Researcher: Which surface does this minibinder cover on the target, 50S ribosomal protein L30 from Armatimonadota?

The target sequence is: MATLKITLKKSLIGFEKSQGLTARALGLGKVGSSVTQPDNPAIRGMIQKLNHVLAVENEGGDLISAPAPNVSRKHLHGPQHGPVGKKRK

The starting binder is: SNLLDEIVAKIEARLAALRRRVARLAAELAASGGAGGGSAEALNINAATRVANAITEMLDEVKKSKSPRERRDLIDSAEDLIPILKELIQ

Here is the predicted structure of the unmutated complex.
Amino acid sequence: MATLKITLKKSLIGFEKSQGLTARALGLGKVGSSVTQPDNPAIRGMIQKLNHVLAVENEGGDLISAPAPNVSRKHLHGPQHGPVGKKRK
Amino acid sequence: SNLLDEIVAKIEARLAALRRRVARLAAELAASGGAGGGSAEALNINAATRVANAITEMLDEVKKSKSPRERRDLIDSAEDLIPILKELIQ
Repeated sequence: MATLKITLKKSLIGFEKSQGLTARALGLGKVGSSVTQPDNPAIRGMIQKLNHVLAVENEGGDLISAPAPNVSRKHLHGPQHGPVGKKRK
Repeated sequence: SNLLDEIVAKIEARLAALRRRVARLAAELAASGGAGGGSAEALNINAATRVANAITEMLDEVKKSKSPRERRDLIDSAEDLIPILKELIQ
């Protein structure tokens, strides 16, 4: 049986009340708290609604999702080269 | 009753039917698997109970809210949780 560890990383007080109530449906109360839930589509559906405030780990400790910041900017430190700024010849 | 009460009552009726299914599944689990303690089914039933309680709380917040935007968000969220509840107990 597969499970997920879900951690509430950010307060929901500044968000719509429905989001705080969805966190309660996952069993989360206070910021910093964690719960273990079964890994199924229903649980993942609730996680998707709150992915901006939740950190989710699988049983192996692999981080599946986390709240901001987004870290998909893979070339922030090396944008010196590119087809636009320089021609070859 | 007013229009708001009718919208809430429709969602509550759907929820009440699902709560009866949750209760029936919990009773069947206890009768058939009490010695084995099926943890996966118990986890899903516990999650379903929490989702049902959250829907009830969202509907209570609709009744208290003076903001049309907040009421719409709460109603939409409650309706989104209904299929999630159904999946947990299917």

Modeller: The binder's second and third helices lie across two target helices, roughly K17 to L26 and P41 to K49, and nearby strand and loop residues. All structures and binding effects here are computed, with no experimental measurement behind them.

Researcher: How does the binder edit E87I affect the favourability of binding?

Modeller: It is predicted to be unaffected. In helix 3, glutamate lies against the target's P41 and A42, while isoleucine keeps only A42. We stay with the starting design as the parent sequence, the best so far.

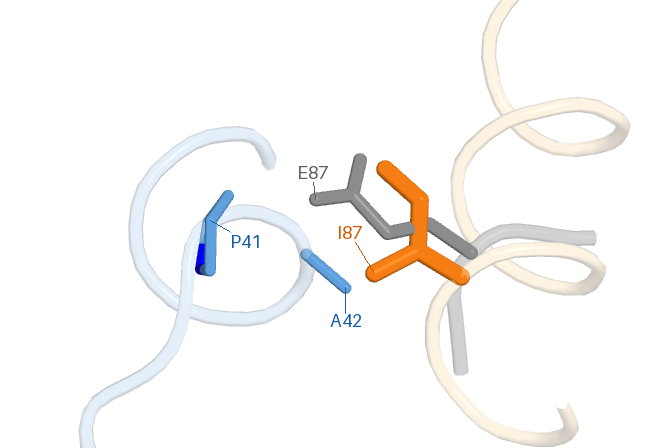
E87I beside the target's P41 and A42, with the old side chain gray, the new one orange and target residues blue. Only one of the repeated predictions is pictured each time, with dashes for its possible hydrogen bonds; some don't hold up in repeat predictions, and the text doesn't count them.

Researcher: I'm worried R50M with D73Y might wreck binding. Should I be?

Modeller: Yes, predicted binding worsens sharply. In helix 2, methionine keeps arginine's contact with the target's A25 and adds G27. In helix 3, tyrosine loses aspartate's hydrogen bond to the target's S18. Either lost polar group could be responsible.

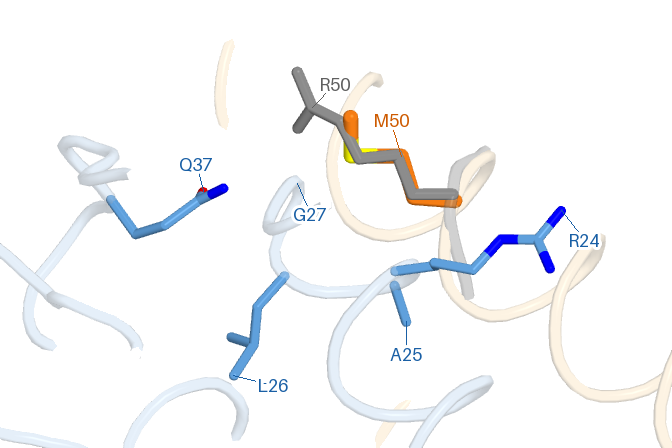
R50M near the target's A25, G27 and Q37.

Researcher: If L74Y were built, would it beat the parent sequence?

Modeller: Probably not; it is predicted to fall short. Leucine touches the target's S18, and tyrosine also reaches K17 and L21. But the binder's E61 loses its salt bridge to K17, so the ring may disturb its neighbours.

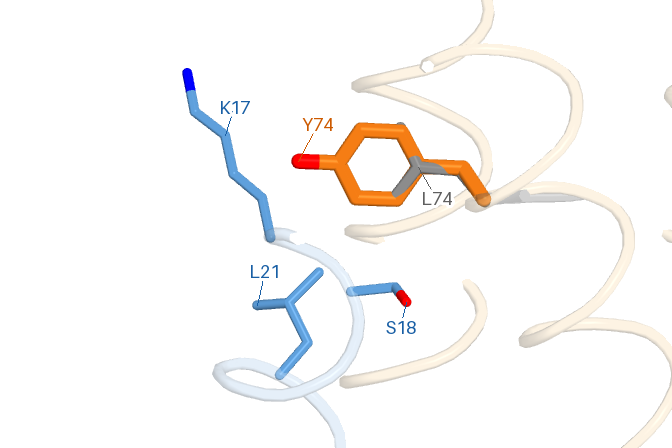
L74Y with the target's K17, S18 and L21.

Researcher: Would E57G compromise the hold on the target?

Modeller: Unlikely; the modelled hold stays about the same. Glycine gives up a salt bridge to the target's R24 and most contact with L21, which the binder's A54 now meets. That bridge seems dispensable.

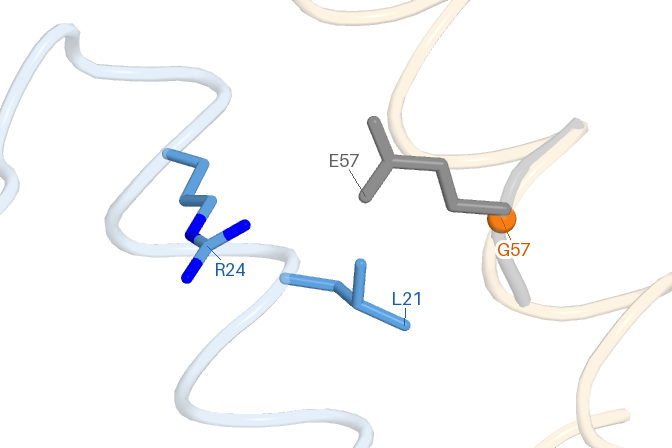
E57G opposite the target's L21 and R24.

Researcher: What does L88Y do to the favourability of binding?

Modeller: It drops steeply in the prediction. Leucine, near the end of helix 3, rests on the target's A42 and I43; tyrosine instead hydrogen-bonds to Q37. The binder's A40, L43 and N44 all lose contacts, suggesting the ring fits poorly.

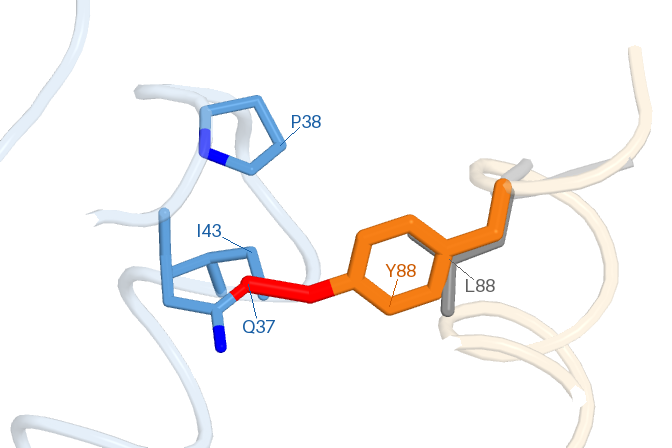
L88Y near the target's Q37, P38 and I43, with the old binder laid onto the new pose.

Researcher: Should I worry about D73E with S77F?

Modeller: Yes, binding is predicted to be much weaker. Both original residues hydrogen-bond to the target's S18, and neither replacement does, although phenylalanine lies against S18, Q19 and K49. Covering a hydroxyl while removing its partners may be costly.

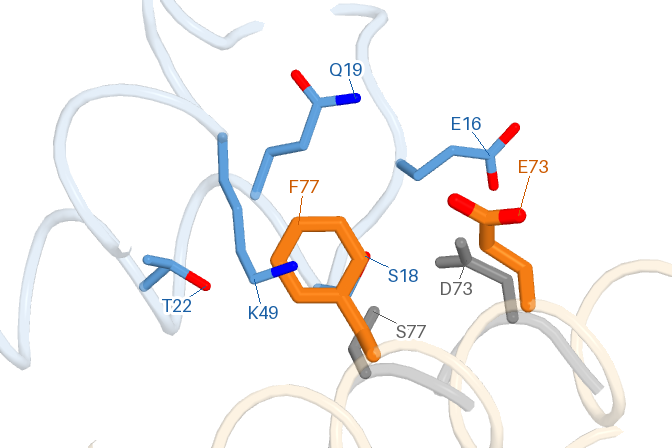
D73E and S77F around the target's E16, S18, Q19 and K49.

Researcher: Would a D80L variant outdo the parent sequence?

Modeller: Probably not; its computed binding is weaker. Aspartate in helix 3 forms a salt bridge with the target's K49, which leucine only grazes. The binder's S77 picks up a hydrogen bond to that lysine, apparently without compensating.

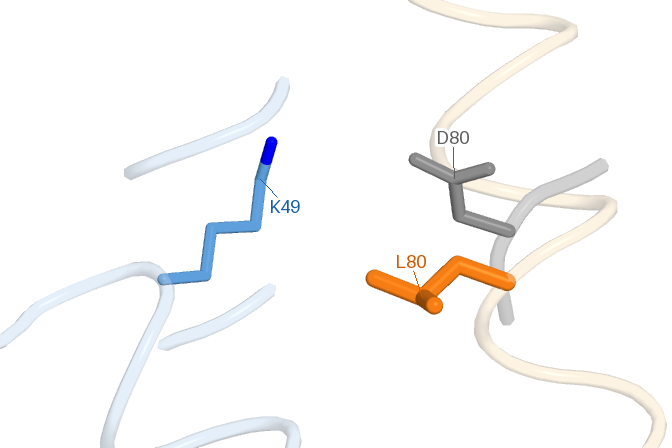
D80L beside the target's K49.

Researcher: Is V51A likely to loosen the hold?

Modeller: No, the predicted hold is much the same. Valine in helix 2 meets the target's M46, whereas alanine just brushes A25. The binder's L81 and I84 also cover M46, which may explain the tolerance.

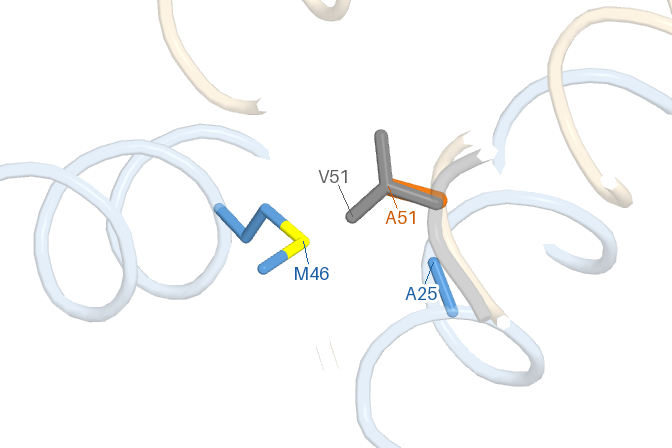
V51A near the target's A25 and M46.

Researcher: How does S39V affect binding?

Modeller: It is essentially unaffected in the model. This loop serine hardly reaches the target's M1, and valine makes no lasting contact, so little seems at stake.

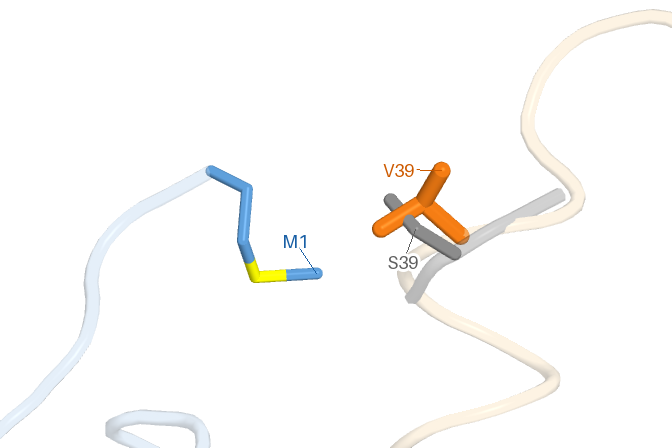
S39V near the target's M1.

Researcher: Might D80Q wreck binding?

Modeller: No, it is predicted to leave binding alone. Glutamine replaces the salt bridge to the target's K49 with a hydrogen bond. Given leucine's result, a polar partner seems to matter more than charge. The parent sequence keeps aspartate.

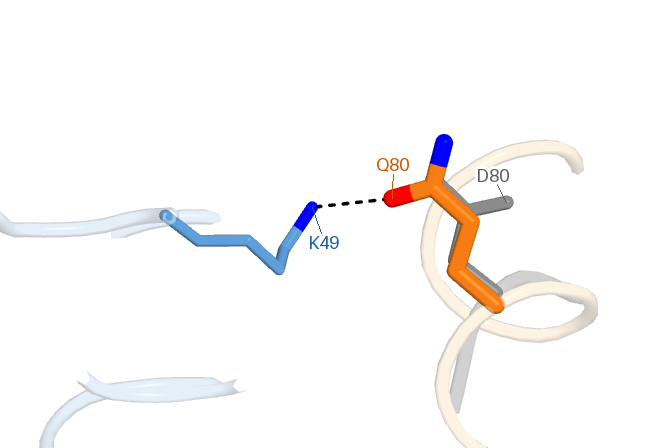
D80Q beside the target's K49.

Researcher: Would V51Y with L88M beat the parent sequence?

Modeller: Probably not; it is predicted to fall far short. Tyrosine leaves the target's M46 for A25 and a hydrogen bond to Q37, while methionine loses A42 and I43. The binder shifts, and its A40, L43 and N44 shed contacts. Either edit could cause that.

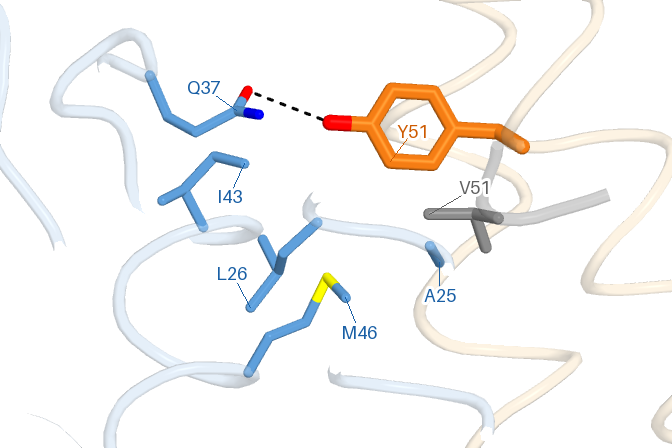
V51Y among the target's A25, Q37, I43 and M46.

Researcher: Would I84Y compromise the hold?

Modeller: Unlikely; the hold is predicted to tighten. Tyrosine in helix 3 keeps isoleucine's contacts with the target's A42 and M46 and adds G45. Glycine has no side chain, which plausibly leaves room for a flat ring. The binder's L88 loses the target's I43, but I84Y joins the parent sequence.

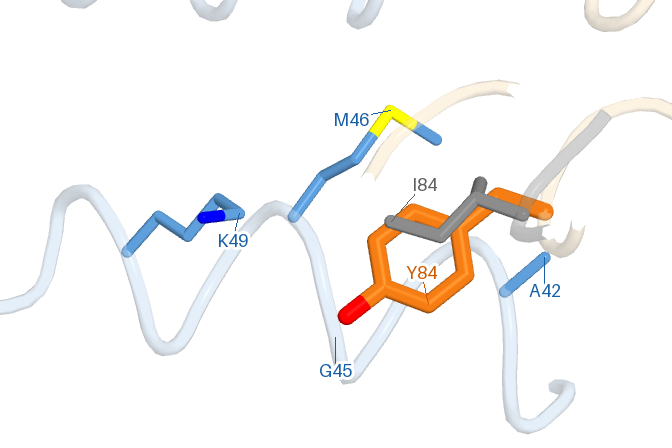
Position 84's edit, I84Y, against the target's A42, G45, M46 and K49.

Researcher: How do L81F and E87I together affect the favourability of binding?

Modeller: It goes up in the prediction. Phenylalanine extends leucine's contact with the target's M46 to T22 and K49, and isoleucine adds P41 to A42. The binder's Y84 also reaches K49. Broader nonpolar packing may outweigh losses such as the hydrogen bond from the binder's S77 to the target's S18. E87I was neutral earlier, which hints at phenylalanine, but L81F is never tried alone. Both edits are carried forward.

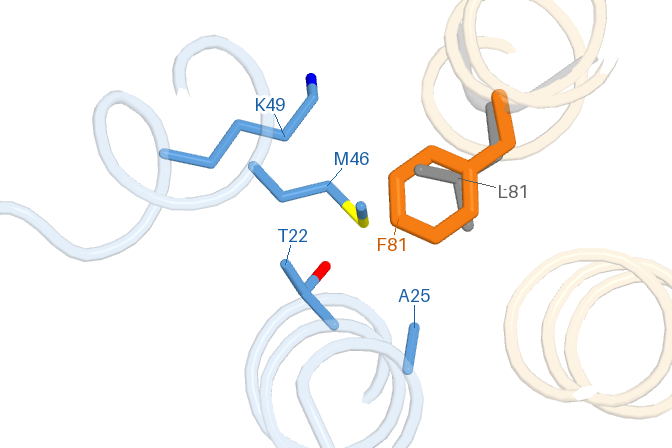
L81F with the target's T22, A25, M46 and K49.

Researcher: Should M58K with D73G worry me?

Modeller: Yes, predicted binding worsens. Lysine in helix 2 keeps methionine's contact with the target's L21 and adds hydrogen bonds to S18 and T22, while glycine abandons E16 and S18. Partly burying a charge could cost something, as could putting glycine in a helix.

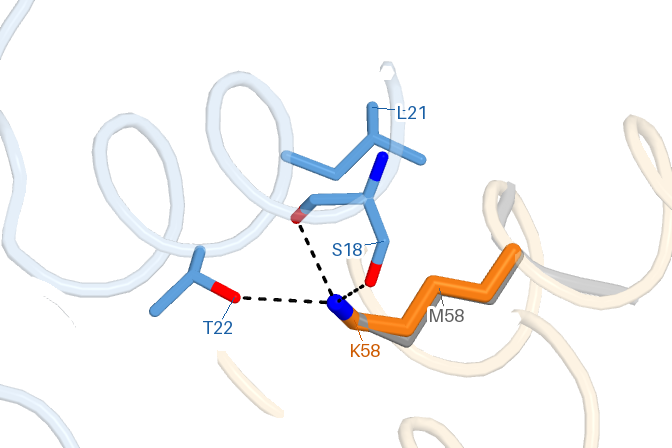
M58K facing the target's S18, L21 and T22.

Researcher: Would L43V with R50E outperform the parent sequence?

Modeller: Probably not; its modelled binding is far weaker. Valine keeps the target's P38 but loses M1. Arginine now hydrogen-bonds to the target's Q37 and A25 backbone, and glutamate does neither; it cannot donate to a backbone carbonyl. The binder's A40 and N44 lose contacts too, and the blame can't be divided.

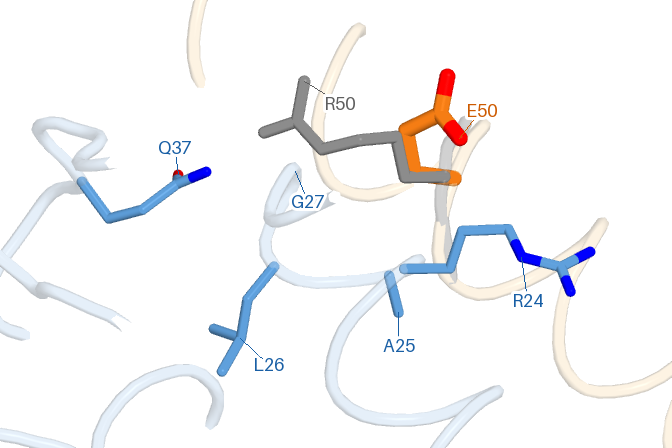
R50E near the target's A25, G27 and Q37.

Researcher: Would A54K with E70D compromise the hold?

Modeller: Yes, severely in the prediction, which finds no reliable bound arrangement. Beforehand, alanine only skims the target's L21 and A25, and glutamate skims K17. Lysine might be too large there, but there are no new contacts to explain the result.

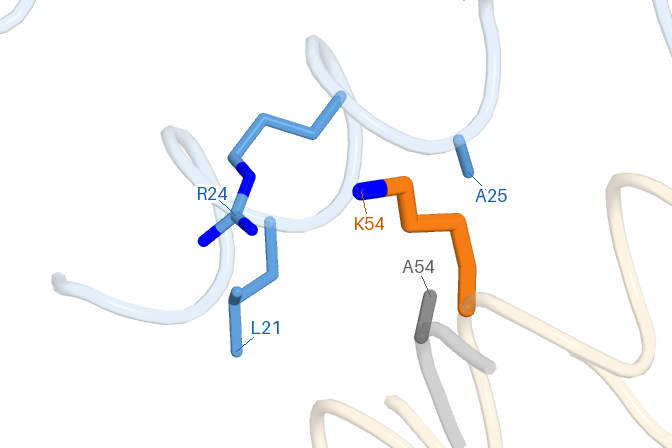
A54K near the target's L21, R24 and A25.

Researcher: How does L74Y affect binding in the present parent sequence?

Modeller: Its predicted favourability goes down again. Tyrosine touches just the target's S18, as leucine does. The binder's D73 loses the target's E16 and S18, and the binder's K64 nears the like-charged target K17. Once more the ring appears to unsettle polar neighbours.

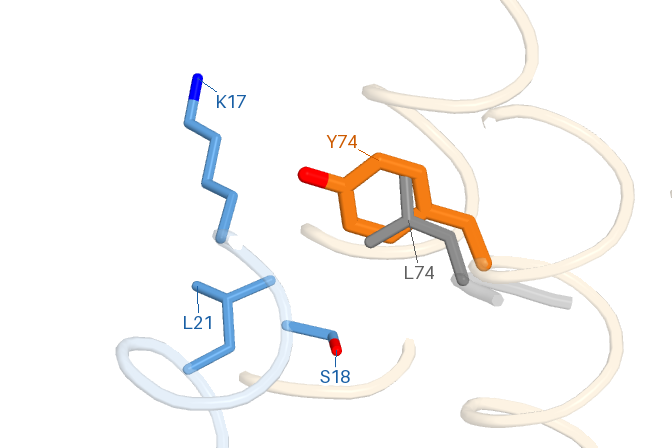
L74Y beside the target's K17, S18 and L21.

Researcher: Should I be concerned about L88Q?

Modeller: Yes, binding is predicted to worsen greatly. Glutamine trades leucine's packing on the target's A42 for a hydrogen bond to its backbone, and the binder's L43, Y84 and I87 each lose a contact. Leucine's shape and nonpolar character may help seat this end.

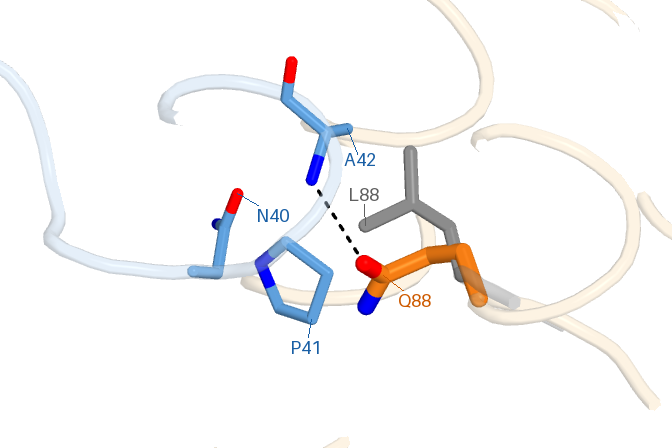
L88Q by the target's N40, P41 and A42, with the old binder laid onto the new pose.

Researcher: So which design is best overall, and what does this target want?

Modeller: The best carries L81F, I84Y and E87I. It is predicted to bind better than the start, with a confidently modelled interface.

Its sequence is: SNLLDEIVAKIEARLAALRRRVARLAAELAASGGAGGGSAEALNINAATRVANAITEMLDEVKKSKSPRERRDLIDSAEDFIPYLKILIQ

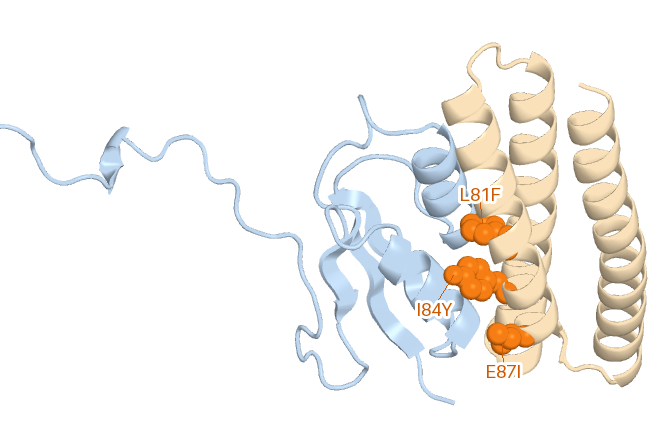
The final complex, with the target pale blue, the binder pale orange and side chains that differ from the start as orange spheres.

Modeller: The predictions favor broad packing from helix 3 onto the target's P41 to K49 helix: aromatic rings at binder positions 81 and 84, isoleucine accepted at 87, and leucine kept at 88. Position 80 needs a polar partner for the target's K49, while 74 prefers leucine to tyrosine.

They also favor keeping the binder's R50 by the target's A25 and Q37, D73 by the target's S18, and a small residue at 54, though that evidence comes only from paired edits. Binder positions 39, 51 and 57 tolerate the single edits tried. Avoid tyrosine or glutamine at 88, leucine at 80, and edits that gain a local contact while dislodging those around it.